Scientist: The target is a bacterial VOC family protein: MKNLSQVDHVAIQTTNIKSTISWYENYFSCEIIFEDKTWALLKFKNINIALVNPNEHPPHIAFKVDNIFEHGKPSTHRDGVNYIYKKDDFGNVFELVENIKI

The starting design is an 85-residue minibinder: NPLSEAEEAAKREEYAAVIREAFKKYPGAPIDQLLLNFLAQIPNEQAREILIEVMRAEVADDPKKRREFEEFLRDGGPNRPLPGR

Structure prediction before any mutation:
């Protein structure tokens, strides 16, 4: 049995963060982990969904990794999480993330 | 909330251990990225200052890491702007 990789979140784009949060909360049962003007994070039972501004981030799936520095030079989100955007061989954007616990 | 002397000493020992493990596990990690990641997880302002002081001590004998640490401070340290998520 293989030790499987973990998806961290799926990010979808919206130009109206607050209205999109309301839509997902009304249609589904989820929790708001974080919300500001530029992005939000919704908790579902098995994964999170990030809502992002199209001017800042593409749509993507994010995966957790154990040593992000082996994958390139990361940037850092405001919450301290290190990240790298990558593209697969088929043109899909994905994100690698690591939060080094203190 | 102010930390007692005992709490400060415990934080210094804890943070020194965390930093040393990070250097071992992530030998190529830039100092600013480690500091930003760690500081975001520490809500207490005094404890954040302790982490910065411990990092200064831990990099003192490594000229490359010391330069990166000093650059982090010159660039605004924990107050530098970060991209939105």
């Amino acid at each position: 049995m293989k030790n499987l990789s973990q998806v961290d979140h799926v990010a979808i784009q919206t130009t109206n963060i607050k209205s999109t949060i309301s839509w997902y909360e009304n249609y589904f049962s989820c929790e708001i982990i974080f919300e500001d003007k530029t992005w939000a994070l919704l908790k579902f039972k098995n994964i999170n969904i990030a809502l992002v501004n199209p001017n800042e981030h593409p749509p993507h799936i994010a995966f957790k990794v154990d040593n992000i520095f082996e994958h390139g030079k990361p940037s850092t989100h405001r919450d301290g999480v290190n990240y790298i955007y990558k593209k697969d061989d088929f043109g899909n954007v994905f994100e690698l993330v690591e939060n080094i616990k203190i | 909330n102010p930390l007692s002397e005992a709490e400060e000493a415990a934080k210094r020992e804890e943070y020194a251990a965390v930093i040393r493990e990070a250097f071992k596990k992530y030998p190529g990690a830039p100092i600013d990225q480690l500091l930003l990641n760690f500081l975001a997880q520490i809500p207490n302002e005094q404890a954040r200052e302790i982490l910065i002081e411990v990092m200064r001590a831990e990099v003192a004998d490594d000229p490359k890491k010391r330069r990166e640490f000093e650059e982090f401070l010159r660039d605004g340290g924990p107050n530098r702007p970060l991209p939105g998520r």

Which site are we considering?

Colleague: A patch of strands and loops, with one helical residue, that takes in target residues 73 to 80, the C-terminal tail and their neighbours. The starting design has no reliable pose on the target. Every structure and outcome here is a prediction, with no measured affinity behind it.

Scientist: What comes of A40Y, in the binder's second helix?

Colleague: It is about level with the start as a predicted binder. Tyrosine offers much more surface than alanine, but neither version settles into a pose. The start remains the running best.

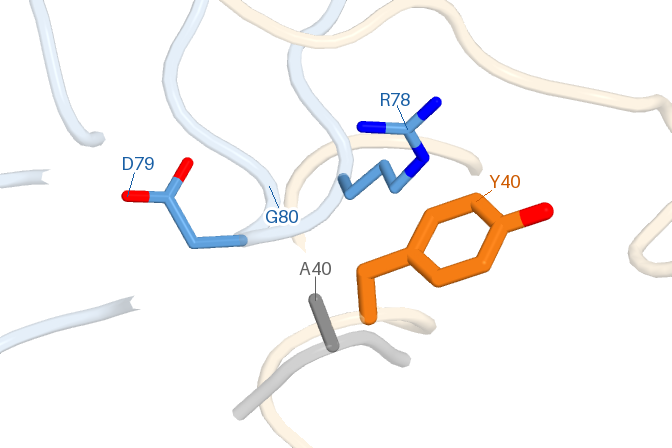
A40Y is shown with target Arg78, Asp79 and Gly80, with the old side chain gray, the new one orange and target residues blue. Dashes in these pictures mark polar contacts in a single prediction; the text counts only contacts that most of the models share.

Scientist: And Q41D, next door?

Colleague: That makes a poorer predicted binder, and it is dropped. Aspartate is shorter than glutamine and negatively charged, but with neither version reliably docked, contacts cannot explain the loss.

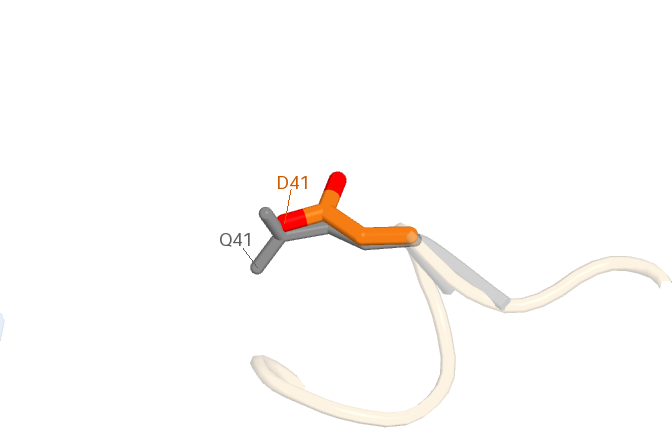
Q41D is shown with the old binder laid onto the new pose and no target residue close enough to draw.

Scientist: What about N37Y, in the same helix?

Colleague: The result is a poorer predicted binder, so Asn37 stays. A small amide becomes a bulky ring, though the placement is too uncertain, before and after, to identify a clash.

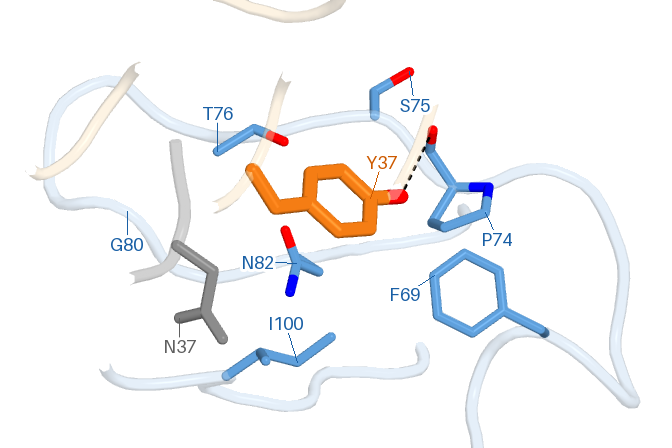
N37Y is shown with target residues including Thr76, Gly80, Asn82 and Ile100.

Scientist: How does K25R fare, in the first helix?

Colleague: Predicted binding is essentially unchanged. One long, positive side chain replaces another, and the binder still finds no definite position. The start is still the running best.

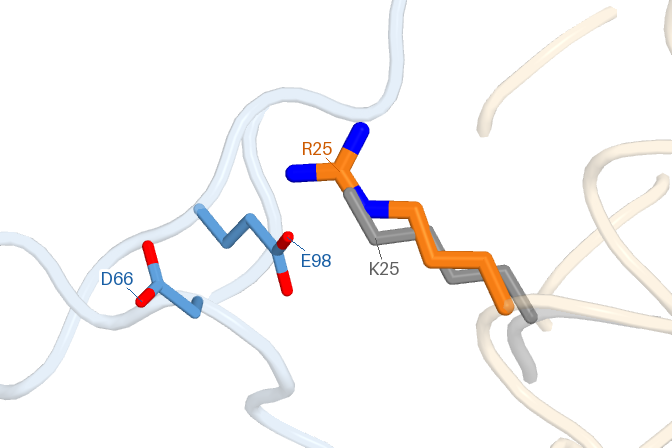
K25R is shown with target Asp66 and Glu98.

Scientist: What does Q33V do, back in the second helix?

Colleague: It gives a better predicted binder and becomes the running best. There is now a credible pose, with binder Val33 against target Phe69. A compact hydrophobic group plausibly suits that aromatic ring better than a flexible, polar glutamine.

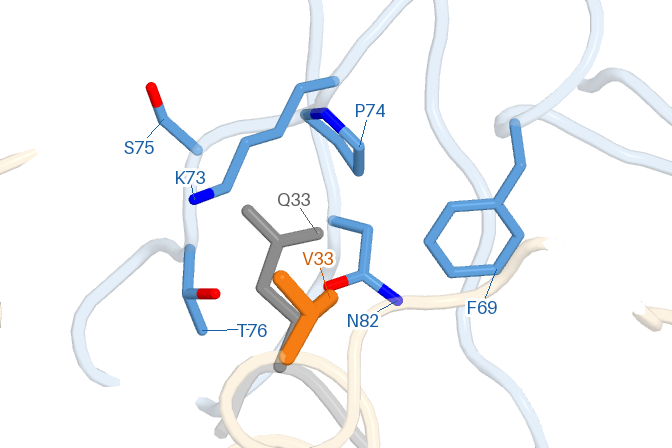
Q33V is shown with target residues including Phe69, Lys73 and Pro74.

Scientist: And Y26L, in the loop after the first helix?

Colleague: This is a far poorer predicted binder, and it is discarded. Binder Tyr26 lies against target Asn67, Phe69, Glu98 and Ile100, and hydrogen-bonds to Glu98. With leucine, the pose becomes unreliable. Leucine has neither the flat ring nor the hydroxyl, so hydrophobicity alone seems insufficient.

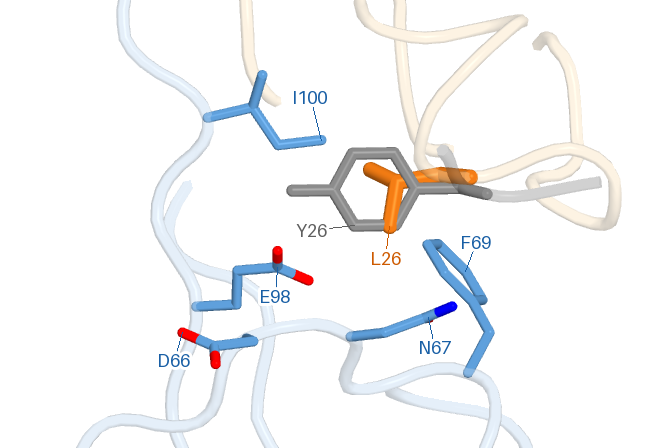
Y26L is shown with target residues including Asn67, Phe69, Glu98 and Ile100.

Scientist: What happens with F38L, in the second helix?

Colleague: The design becomes a much poorer predicted binder, so the replacement is not kept. Binder Phe38 rests on target Ile100 and Ile102, whereas the leucine version has no settled pose. The smaller side chain probably covers too little of those isoleucines.

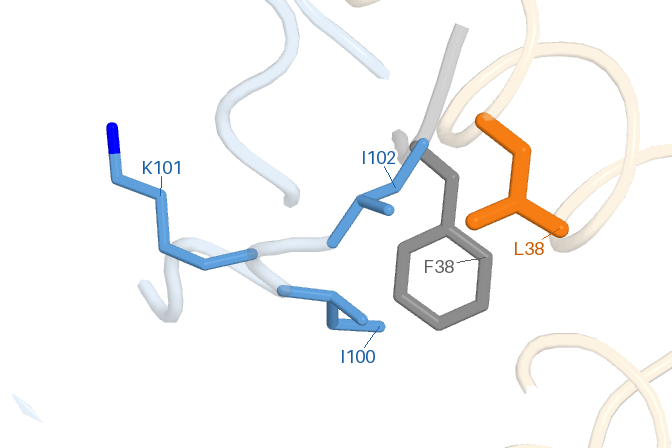
F38L is shown with target Ile100, Lys101 and Ile102.

Scientist: And F38W, at the same position?

Colleague: Tryptophan makes a better predicted binder, and joins Val33 in the running best. It keeps both isoleucine contacts and adds hydrogen bonding to the target backbone at Ile100 and Lys101. Binder Gln41 also gains a hydrogen bond to target Asn99. Indole supplies a broad face and an NH donor, which seems a good match for a hydrophobic tail with accessible backbone.

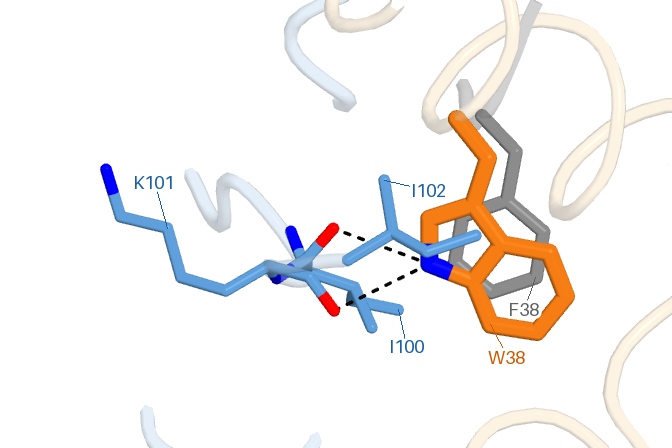
F38W is shown with target Ile100, Lys101 and Ile102.

Scientist: Where does N37R leave things?

Colleague: With a far poorer predicted binder, which is set aside. Binder Asn37 hydrogen-bonds to the target backbone at Gly80 and Ile100, and to Asn82 and Asn99, while touching Ile100. With arginine, no dependable pose remains. It may be too long for this enclosed spot, and size could also account for the tyrosine result.

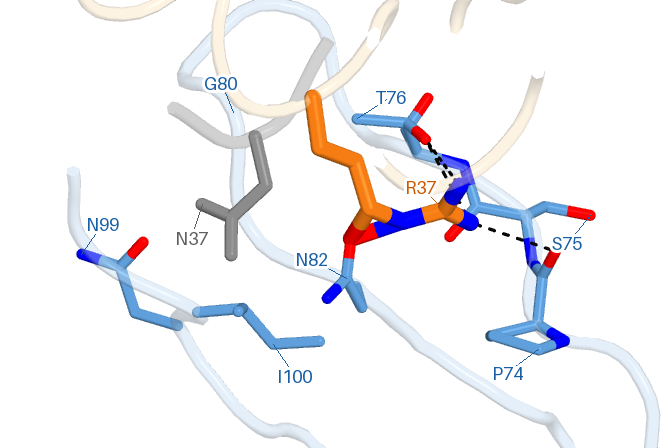
N37R is shown with target residues including Gly80, Asn82, Asn99 and Ile100.

Scientist: How about Q41Y?

Colleague: It is a poorer predicted binder, so Gln41 stays. Glutamine hydrogen-bonds to target Asn99 and the backbone of Ile100 and Ile102, and leans on Ile102. Tyrosine keeps the Asn99 bond, nestles against that residue and bonds to the backbone of Asp79, but gives up both isoleucines. Elsewhere, binder Val33 gains contact with target Asn82, and binder Leu82 with target His77 and Arg78. Those gains apparently cannot replace the hold on the tail, which the shorter aspartate might also struggle to provide.

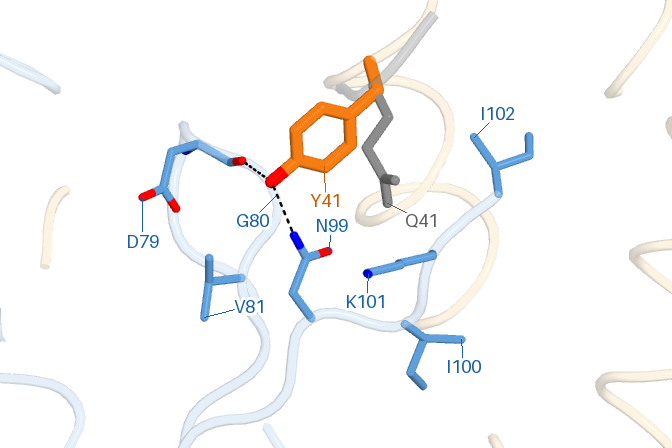
Q41Y is shown with target residues including Asp79, Asn99, Ile100 and Ile102.

Scientist: What about R85Q, at the binder's C-terminus?

Colleague: As a predicted binder it is neither better nor poorer, and the running best stands. Binder Arg85 only grazes target His77 and Asp79. Glutamine sits against target Arg78 instead, while binder Pro30 loses touch with target Lys73. A flexible chain end may simply be trading one light contact for another.

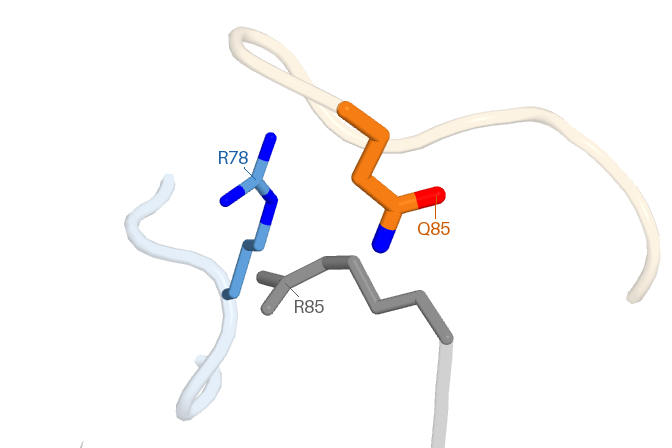
R85Q is shown with target Arg78, with the old binder laid onto the new pose.

Scientist: And P30N, in the loop before the second helix?

Colleague: A better predicted binder results, and Asn30 enters the running best. Proline touches target Phe69 and Lys73, while asparagine keeps only Lys73 in this model. However, binder Val33 gains contact with target Asn82, and binder Leu82 with target His77. Removing proline's backbone constraint may let the helix seat differently. Still, those same gains accompany Q41Y, so the contacts do not fully explain the improvement.

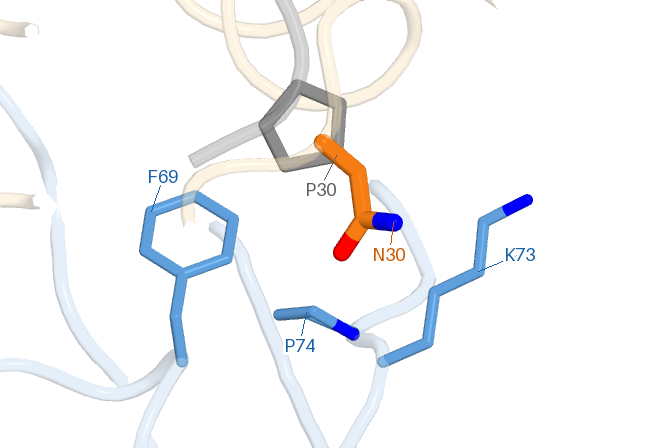
P30N is shown with target Phe69, Lys73 and Pro74.

Scientist: What is the outcome of Y26E?

Colleague: It is a far poorer predicted binder and goes no further. The pose is no longer trustworthy without the tyrosine's packing and hydrogen bond. Glutamate would also bring negative charge near target Glu98, although the leucine result suggests that losing the tyrosine is damaging enough.

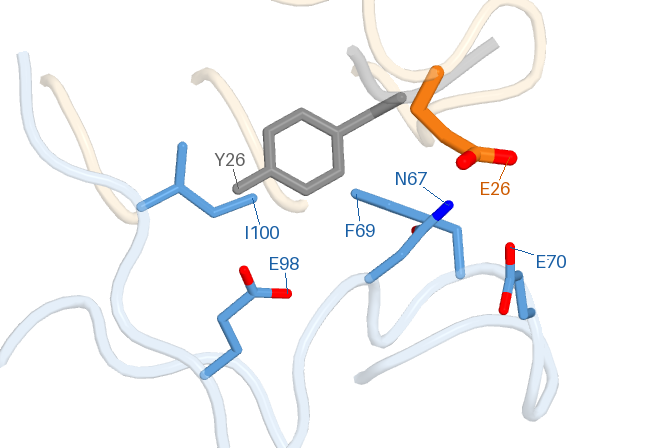
Y26E is shown with target residues including Phe69, Glu98 and Ile100, with the variant laid onto the earlier design's pose.

Scientist: And Y26K, with the opposite charge?

Colleague: Lysine also yields a much poorer predicted binder, so Tyr26 stays. It could in principle pair with target Glu98, yet no convincing pose emerges. Hydrophobic, acidic and basic replacements all fare badly, suggesting a need for the ring against target Phe69 and Ile100, the hydroxyl, or both.

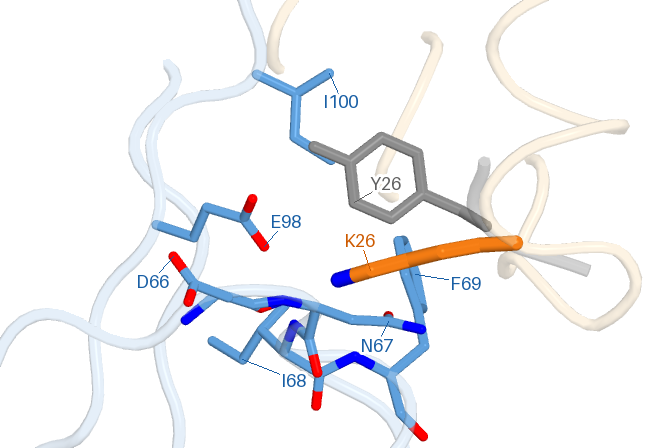
Y26K is shown with target residues including Phe69, Glu98 and Ile100, with the variant laid onto the earlier design's pose.

Scientist: How does N37S compare?

Colleague: It is a better predicted binder and takes over as the running best. Serine keeps the hydrogen bonds to target Asn82 and the backbone of Gly80. It gives up those to Asn99 and Ile100, along with asparagine's packing. Binder Leu34 now reaches target Ile100, while binder Val33 leaves target Asn82. Given the tyrosine and arginine results, I infer that space is tight, and a small polar residue lets neighbouring hydrophobic surfaces meet.

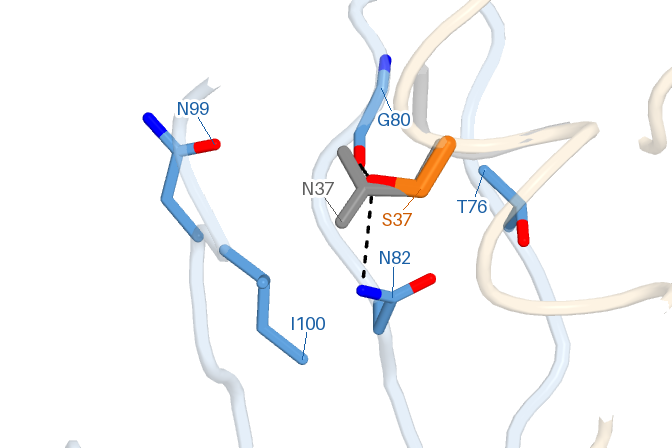
N37S is shown with target residues including Gly80, Asn82, Asn99 and Ile100.

Scientist: What does E14H do, in the first helix?

Colleague: It leaves predicted binding much as it is, and is not carried forward. Binder Glu14 has no consistent partner on the target. Histidine meets target Ile102, but binder Leu51 loses its contact with that residue, so the two changes may cancel.

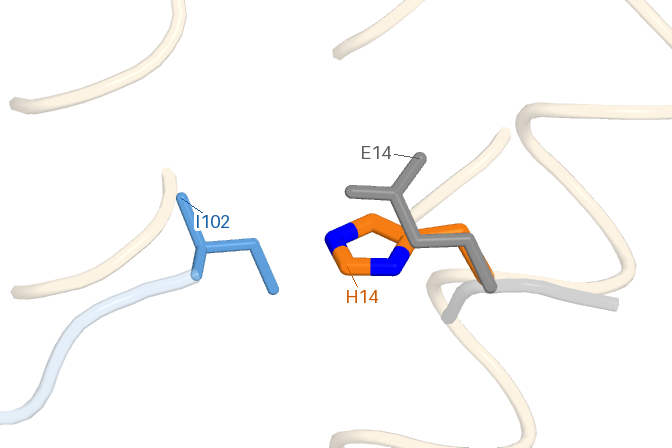
E14H is shown with target Ile102.

Scientist: And L34R, in the second helix?

Colleague: That is a far poorer predicted binder, so Leu34 is retained. Leucine bridges target Phe69 and Ile100, whereas arginine touches only Phe69. Binder Tyr26 and Asn30, both against Phe69 in the running best, lose that contact, and Asn30 also leaves target Lys73. New hydrogen bonds, from binder Tyr26 to the backbone of target Asp66 and from binder Gln41 to target Asn99, do not compensate. A long, charged group probably disrupts this hydrophobic cluster.

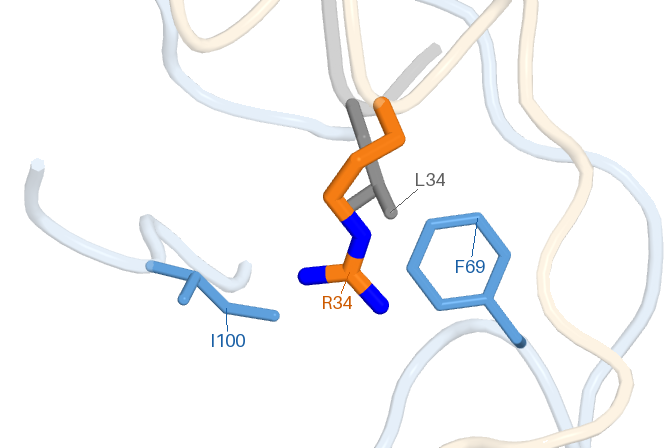
L34R is shown with target Phe69 and Ile100.

Scientist: Which design comes out best overall?

Colleague: The one carrying P30N/Q33V/N37S/F38W. It is a far better predicted binder than the start, with a confidently modelled interface.

Its sequence is: NPLSEAEEAAKREEYAAVIREAFKKYPGANIDVLLLSWLAQIPNEQAREILIEVMRAEVADDPKKRREFEEFLRDGGPNRPLPGR

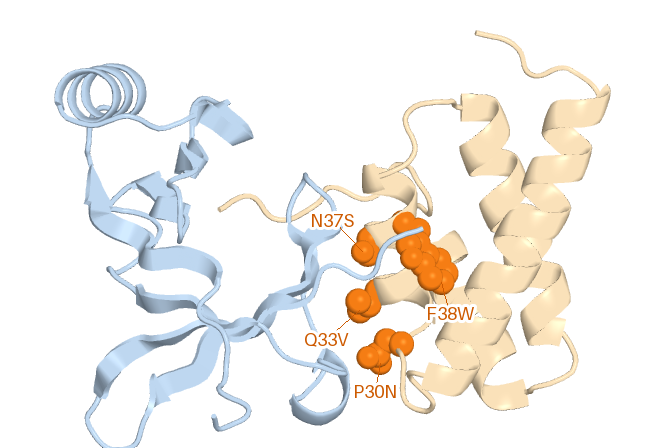
The whole final complex is shown with the target pale blue, the binder pale orange and side chains that differ from the start as orange spheres.

Scientist: So what does this target want from a binder?

Colleague: The predictions favor hydrophobic cover for target Phe69, Ile100 and Ile102, with well-placed hydrogen bonds alongside. Around Phe69, that means tyrosine at binder position 26, bonding to target Glu98, a compact valine at 33, and leucine at 34 spanning to target Ile100. Asparagine is preferred to proline at 30.

Along the target's tail, they favor tryptophan at binder position 38 and glutamine at 41, both combining packing with bonds to the target backbone. Binder Tyr15, Val18, Ile42 and Leu51 also surround target Ile102. Position 37 suits a small polar side chain, with serine reaching target Gly80 and Asn82.

At the edges, binder Asp32 forms a salt bridge with target Lys73, though no trial probes it. Binder Arg85 forms one with target Glu95 in the final model, among other contacts, but replacing it in an earlier design changes little, so its value is uncertain. The replacements at 14, 25 and 40 also make little difference.

The predictions argue against bulk at binder position 37, arginine at 34, a smaller aliphatic residue at 38, and giving up Tyr26 or Gln41. Extra peripheral contacts appear to be a poor trade for the hold on the target's Phe69 and tail.